# Side chains at a minibinder–hydrolase interface

The binder covers a mostly helical surface of its target, a hydrolase, where nonpolar side chains lie among charged ones.

Target sequence: MATLRAPRPERATSMPERIYLAGPMSPASFGLSEAPSDWDWNHPAFNRLAAQYRAQGYEVVNPAELDAEAGDVGDLEWHEYLRRDIKVLADCTRIVMLPGWHNSKGARLEHYIASELGFEVDYL

Starting minibinder, 68 residues: GFEEAARELREVGERYPVLAEFAAFALEIGEELARNLRSLGRNYTDQNIANIIYWMIELLLTKYAEMQ

Predicted starting complex, target first:
Amino acid sequence: MATLRAPRPERATSMPERIYLAGPMSPASFGLSEAPSDWDWNHPAFNRLAAQYRAQGYEVVNPAELDAEAGDVGDLEWHEYLRRDIKVLADCTRIVMLPGWHNSKGARLEHYIASELGFEVDYL
Amino acid sequence: GFEEAARELREVGERYPVLAEFAAFALEIGEELARNLRSLGRNYTDQNIANIIYWMIELLLTKYAEMQ
Repeated sequence: MATLRAPRPERATSMPERIYLAGPMSPASFGLSEAPSDWDWNHPAFNRLAAQYRAQGYEVVNPAELDAEAGDVGDLEWHEYLRRDIKVLADCTRIVMLPGWHNSKGARLEHYIASELGFEVDYL
Repeated sequence: GFEEAARELREVGERYPVLAEFAAFALEIGEELARNLRSLGRNYTDQNIANIIYWMIELLLTKYAEMQ
């Protein structure tokens, strides 16, 4: 991606980018038929990556944080989470696909949207 | 573009009532995405949104068929 809007002296020409993190969260996305009692919805992986990208100066949309702010993962139907996420995804310019994203229908949809809209796409 | 996809969605929902709710959902998402992109000044084409709508329909129909 080339940037035409970086006249100020900054360390990198791609700043400020807003990154969306996408990847598997549900037990089914990991091949599990039931949620273990201590299932963490893969939030530690999301949170770790968000911290890493923020330390580099990126703005990061982290769905794990959005879920935590809602107070309980799984309180809403799948399409209601998607509607929330679409609003935020539209504000981004880059999407980062966490390992295992192919097994997540939500992440696959977000990947398609981002690709169609010309986002930079990173695969971990 | 988008107007064409919206027309096709409405026709599918009318022809196959079991799909009407999913078609309305896909249209709602396309409209929301278009509004947000316009509000943010992001470039997009009507065909970009139409393609996303068609993809969402394909995804939902596949999942729905698995439930039949």

Binder helix 2 runs along the target from His79 to Asp91, while helix 3 faces the stretch from Lys105 to Glu116. All structures and effects described here are model predictions, untested by experiment. Each round mutates the working design, meaning the best variant so far.

## Round 1: Trp55→Phe

If we introduce Trp55→Phe in helix 3, we see much tighter predicted binding. Tryptophan rests against target Tyr112; phenylalanine keeps that contact and adds Leu109. A plain phenyl ring seems to fit this nonpolar patch better than the bulkier indole. The mutation enters the working design.

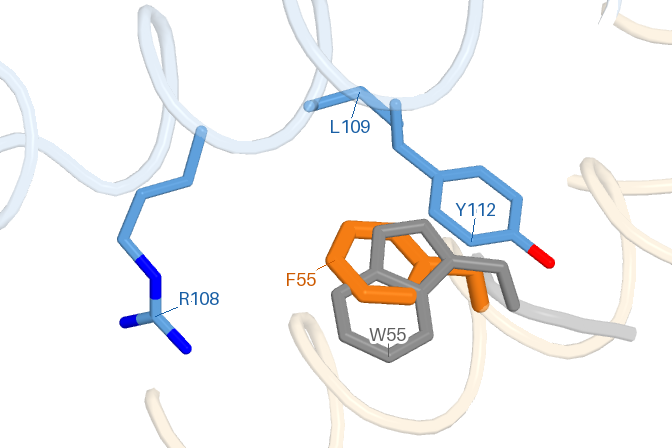
Trp55→Phe, with the old side chain in gray, the new in orange, and target Arg108, Leu109 and Tyr112 in blue. These views use one predicted model apiece and draw its polar contacts as dashes; only those that persist from model to model count as bonds in the text.

## Round 2: Ile52→Arg

Versus the working design, Ile52→Arg is predicted to bind far worse. This helix 3 isoleucine nestles against target Tyr112, Ile113 and Glu116, and with arginine no reliable complex emerges. A long, charged side chain probably cannot settle in that largely nonpolar space. Ile52 stays.

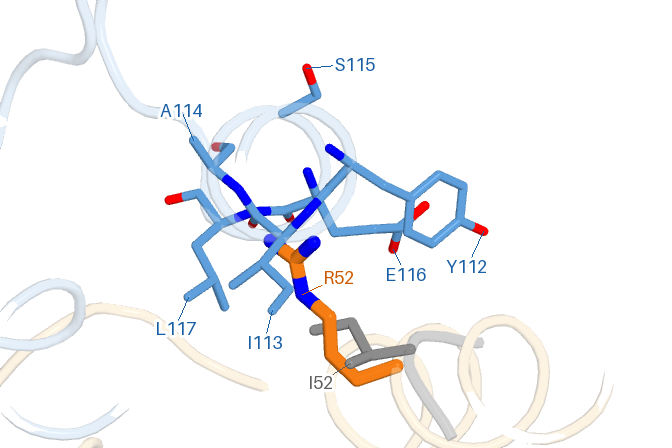
Ile52→Arg, overlaid on the earlier complex near target Tyr112, Ile113 and Glu116.

## Round 3: Leu33→Ile and Arg42→Lys

For Leu33→Ile with Arg42→Lys, the computed verdict is strongly destabilizing for binding. Leu33 in helix 2 touches target Ile86, while Arg42 in the binder's loop hydrogen-bonds to the backbone of target Cys92 and lies against Phe119. The variant cannot be placed with confidence and is dropped. Both swaps look conservative, yet either could be responsible.

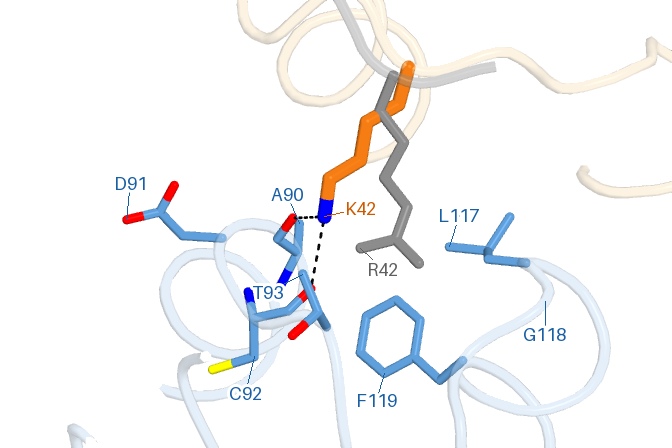
Arg42→Lys beside target Ala90, Cys92 and Phe119.

## Round 4: Asn36→Lys and Phe55→Trp

Following Asn36→Lys and Phe55→Trp, predicted affinity falls sharply, and the pair is discarded. Asn36 in helix 2 only grazes target Lys87 and Ala90, and a lysine there might be repelled by Lys87. No dependable structure shows this, however, and undoing round 1 could suffice to explain the loss.

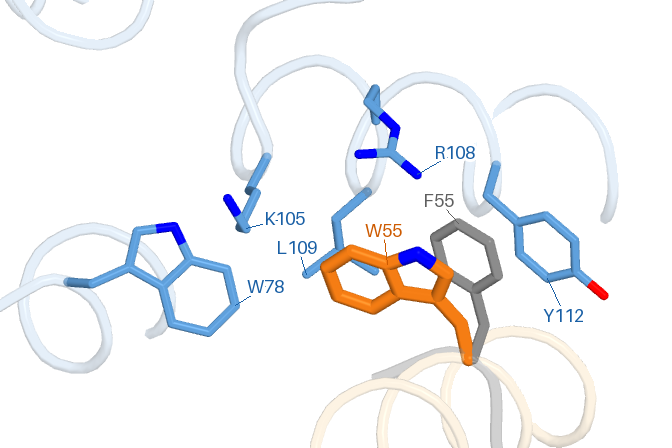
Phe55→Trp, overlaid on the earlier complex near target Arg108, Leu109 and Tyr112.

## Round 5: Asn51→Val and Phe55→Gly

With Asn51→Val and Phe55→Gly, the modelled binder holds the target far less tightly, and its placement becomes uncertain. Valine cannot make Asn51's side-chain hydrogen bond to target Glu116. Glycine removes the ring covering target Leu109 and Tyr112 and may also loosen helix 3. Neither is kept.

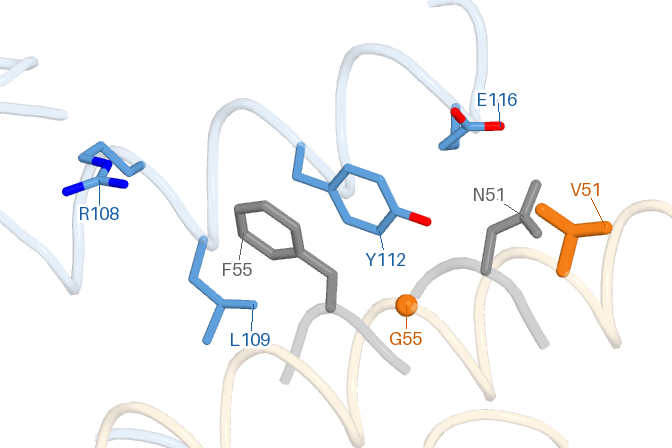
Asn51→Val and Phe55→Gly opposite target Leu109, Tyr112 and Glu116.

## Round 6: Arg42→Met and Asn51→Phe

Pairing Arg42→Met with Asn51→Phe is predicted to be highly unfavorable. The original side chains hydrogen-bond to the target's Cys92 backbone and Glu116, respectively, and these nonpolar replacements cannot donate such bonds. That is a plausible cause, though there is no trustworthy complex to inspect. The working design stands.

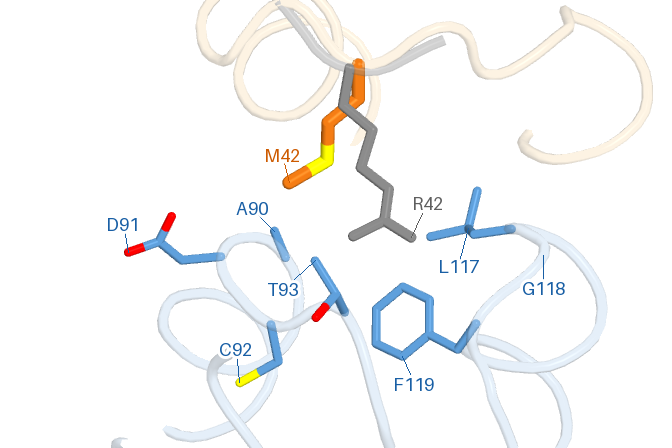
Arg42→Met, overlaid on the earlier complex near target Cys92 and Phe119.

## Round 7: Glu32→Arg

If we introduce Glu32→Arg in helix 2, we see much looser predicted binding, with no clear bound arrangement. Glu32 forms a salt bridge with target Lys87, and Arg83 is nearby. Reversing the charge probably turns attraction into repulsion, so the glutamate remains.

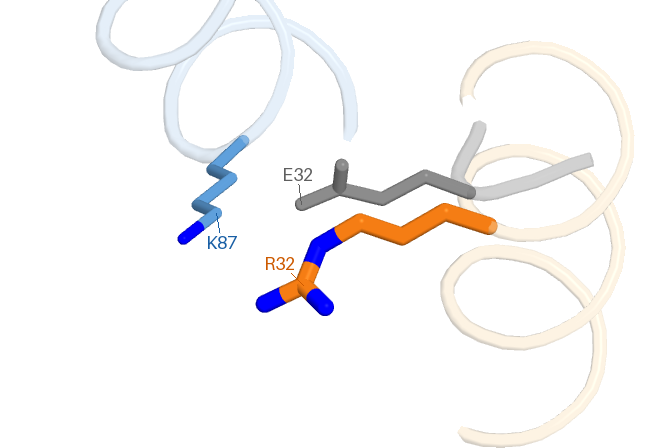
Glu32→Arg, overlaid on the earlier complex beside target Lys87.

## Round 8: Glu28→Ser and Leu40→Lys

Versus the working design, Glu28→Ser with Leu40→Lys is expected to bind about equally well. Position 28 trades its salt bridge to target Arg83 for a hydrogen bond. Further along helix 2, position 40 loses contact with target Ala90 but gains a salt bridge to Asp91. The effects may cancel, or both may be small. Neither mutation is adopted.

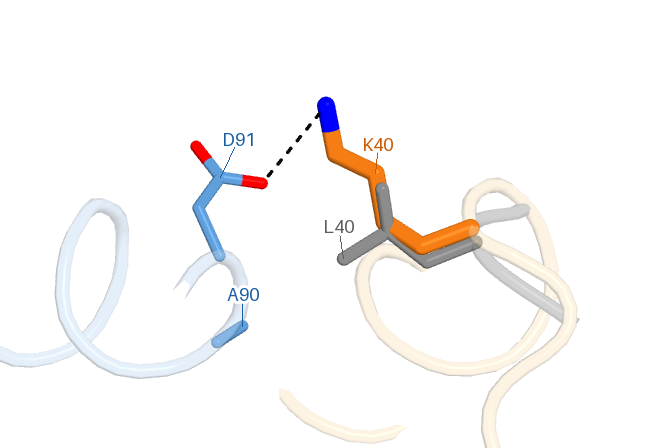
Leu40→Lys beside target Ala90 and Asp91.

## Round 9: Phe25→Asn and Thr62→Glu

For Phe25→Asn with Thr62→Glu, the computed verdict is stabilizing for binding. Phe25 in helix 2 leans on target His79, Leu82 and Arg83; asparagine keeps only His79 but hydrogen-bonds to it. In helix 3, position 62 exchanges contact with target Lys105 for a salt bridge to Arg108. Either polar pairing could supply the gain, and both mutations are carried forward.

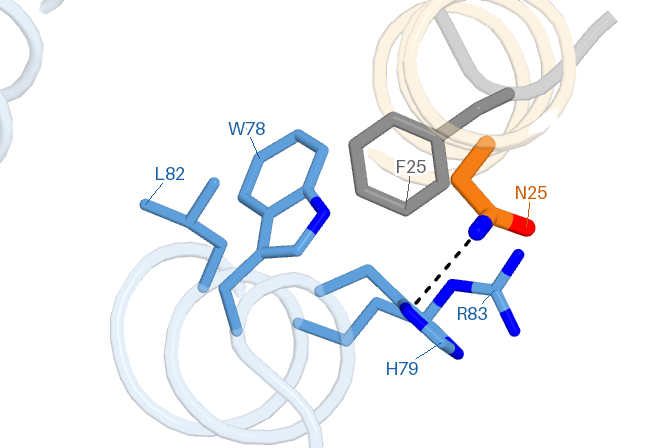
Phe25→Asn among target Trp78, His79, Leu82 and Arg83.

## Round 10: Phe55→Tyr and Glu62→His

Following Phe55→Tyr and Glu62→His, predicted affinity decreases. In the working design, both positions now engage target Arg108. Tyrosine retains only Leu109 and Tyr112, while histidine gives up the salt bridge and finds no lasting partner. Releasing Arg108 may explain the decline, and the pair is set aside.

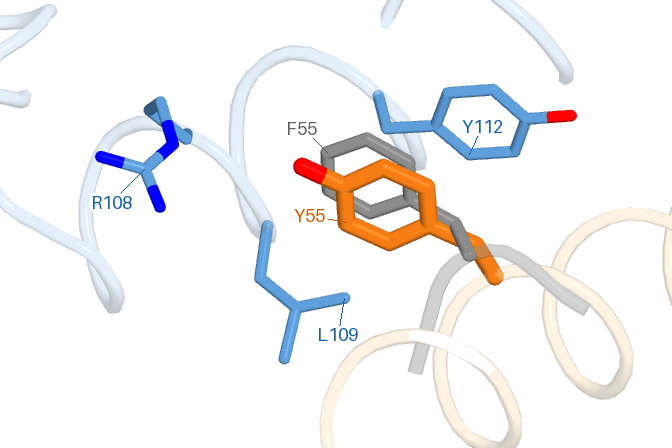
Phe55→Tyr against target Arg108, Leu109 and Tyr112.

## Round 11: Phe55→Trp and Glu66→Asp

With Phe55→Trp and Glu66→Asp, the modelled binder grips much less tightly. Near the end of helix 3, aspartate preserves the salt bridge to target Lys105. Tryptophan touches target Leu109 and Tyr112 but loses Arg108. Round 1 casts suspicion on tryptophan, although the shorter acid may contribute. Neither is retained.

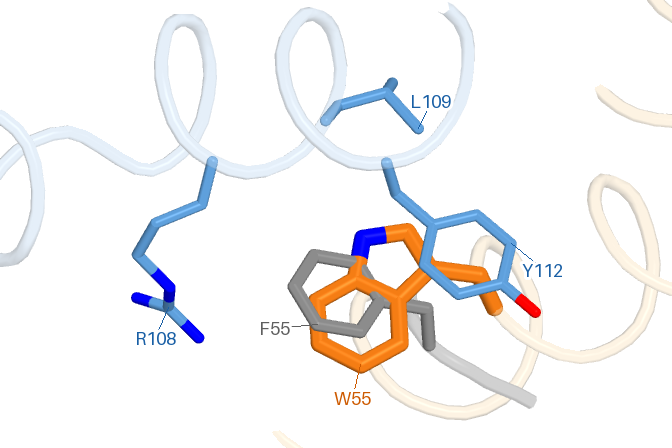
Phe55→Trp against target Arg108, Leu109 and Tyr112.

## Round 12: Leu59→Glu

Leu59→Glu in helix 3 is predicted to be unfavorable. Leucine contacts target Lys105 and Leu109, whereas glutamate pairs with Arg108. Meanwhile, binder Glu62 and Glu66 lose their salt bridges. The new ion pair apparently fails to repay the lost packing and disrupted neighbors, so Leu59 stays.

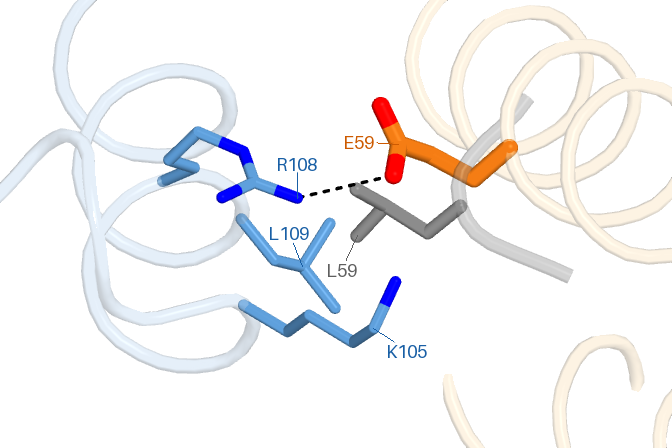
Leu59→Glu near target Lys105, Arg108 and Leu109.

## Round 13: Glu28→Asp and Leu40→Lys

If we introduce Glu28→Asp and Leu40→Lys, we see roughly steady predicted binding. Aspartate keeps the salt bridge to target Arg83 but no longer packs against it. Lysine keeps leucine's contacts and adds a bridge to target Asp91. Such bridges may earn little because water competes for the charges. The working design is unchanged.

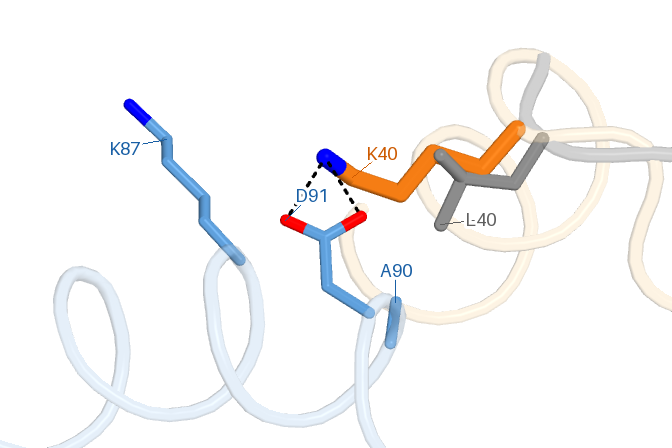
Leu40→Lys near target Lys87, Ala90 and Asp91.

## Round 14: Phe22→Asp and Asn36→Thr

Versus the working design, Phe22→Asp with Asn36→Thr is predicted to bind better. In helix 2, position 22 leaves target Trp78 and hydrogen-bonds to His79, although its new charge sits near the like charge of Glu77. Threonine settles against target Lys87 and Ala90, which asparagine only brushes. These gains presumably outweigh the repulsion, but we cannot divide the credit. Both join the working design.

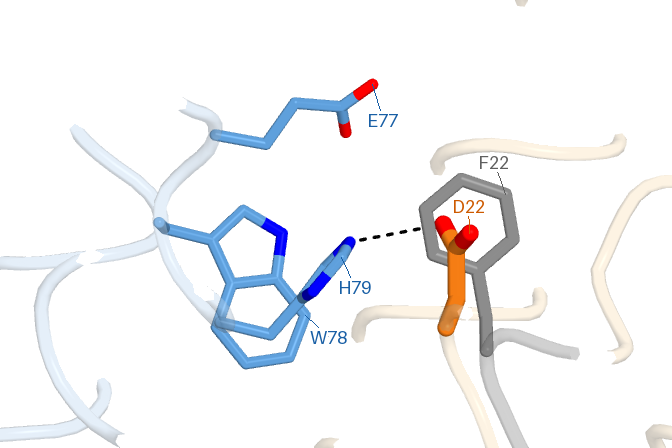
Phe22→Asp beside target Glu77, Trp78 and His79.

## Round 15: Ile29→Ala and Thr36→Trp

For Ile29→Ala with Thr36→Trp, the computed verdict is destabilizing for binding. Ile29 in helix 2 spans target His79, Leu82, Arg83 and Ile86; alanine reaches only Arg83. Tryptophan adds a hydrogen bond to the target's Lys87 backbone but loses Ala90. Reduced packing is a likely cause, and the variant is dropped.

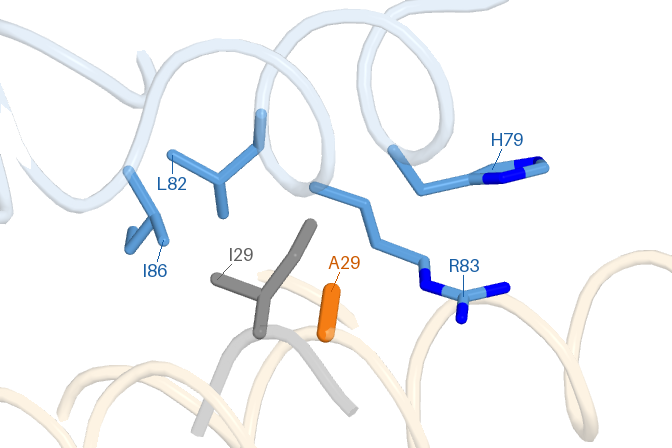
Ile29→Ala facing target His79, Leu82, Arg83 and Ile86.

## Round 16: Glu62→Trp

Following Glu62→Trp, predicted affinity is about maintained. The salt bridge to target Arg108 gives way to packing against Lys105, whose hydrocarbon stem may offer the ring comparable compensation. Without a clear gain, Glu62 stays.

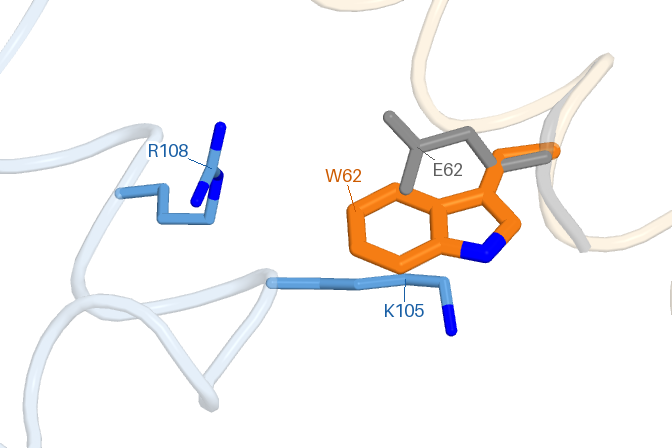
Glu62→Trp near target Lys105 and Arg108.

## Round 17: Asp22→Leu and Ile52→Leu

With Asp22→Leu and Ile52→Leu, the binder is expected to bind far less tightly. Leu22 still touches target His79 but loses the hydrogen bond. Leu52 keeps target Ile113 while shifting from Tyr112 and Glu116 to Leu109. Side-chain branching may matter here, though its effect is not isolated. Neither mutation is kept.

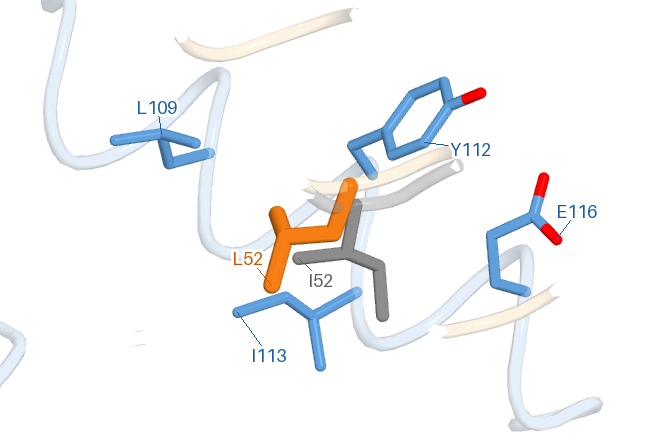
Ile52→Leu among target Leu109, Tyr112, Ile113 and Glu116.

## Round 18: Arg42→Val and Phe55→Leu

Combining Arg42→Val and Phe55→Leu is predicted to be strongly unfavorable. Valine forfeits arginine's hydrogen bonds to the target backbone at Ala90 and Cys92, and makes no stable contact instead. Leucine holds target Leu109 and Tyr112 but misses Arg108. Either loss could matter, and the pair is discarded.

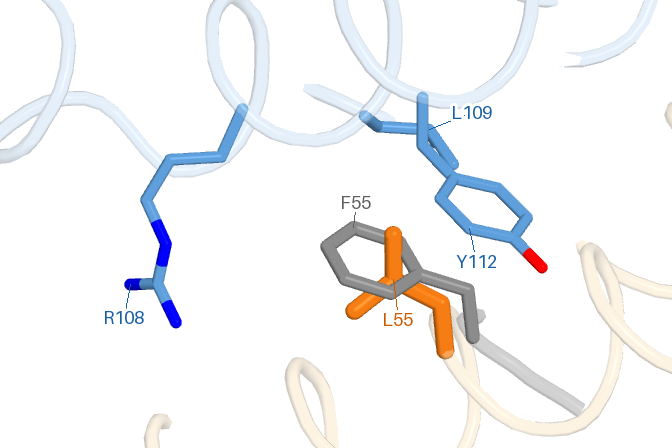
Phe55→Leu against target Arg108, Leu109 and Tyr112.

## What this target wants

The best design of the series carries Phe22→Asp, Phe25→Asn, Asn36→Thr, Trp55→Phe and Thr62→Glu. It is predicted to bind far better than the start, through a confidently modelled interface.

Final sequence: GFEEAARELREVGERYPVLAEDAANALEIGEELARTLRSLGRNYTDQNIANIIYFMIELLLEKYAEMQ

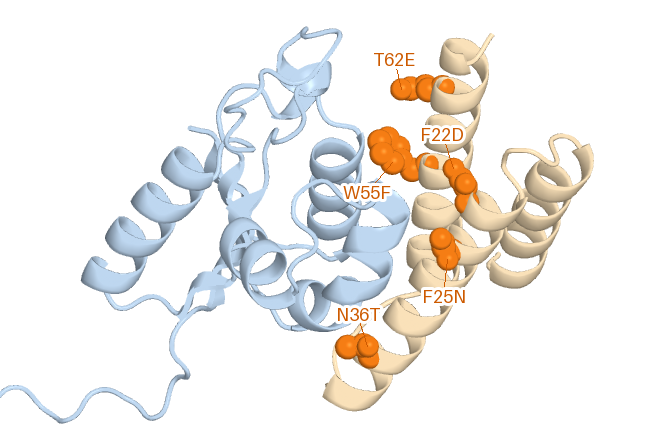
The final complex, with the target in pale blue, the binder in pale orange, and side chains that differ from the start as orange spheres.

The predictions favor a closely fitted nonpolar center on the binder: Ile52, Phe55 and Leu59 along the target helix bearing Leu109, Tyr112 and Ile113, and probably Ile29 over target Leu82 and Ile86. They disfavor arginine at 52, tryptophan at 55 and glutamate at 59. Every variant replacing Phe55 or the backbone-binding Arg42 also fares worse, though always alongside another mutation.

Around that center, the predictions favor an acid over arginine at binder position 32, near target Arg83 and Lys87. Paired mutations suggest small hydrogen-bonding residues at 22 and 25 for target His79, threonine at 36, and asparagine at 51 beside target Glu116. Binder positions 28, 40 and 62 appear more tolerant, and an added salt bridge is no guarantee of better predicted binding, especially where it displaces nonpolar packing.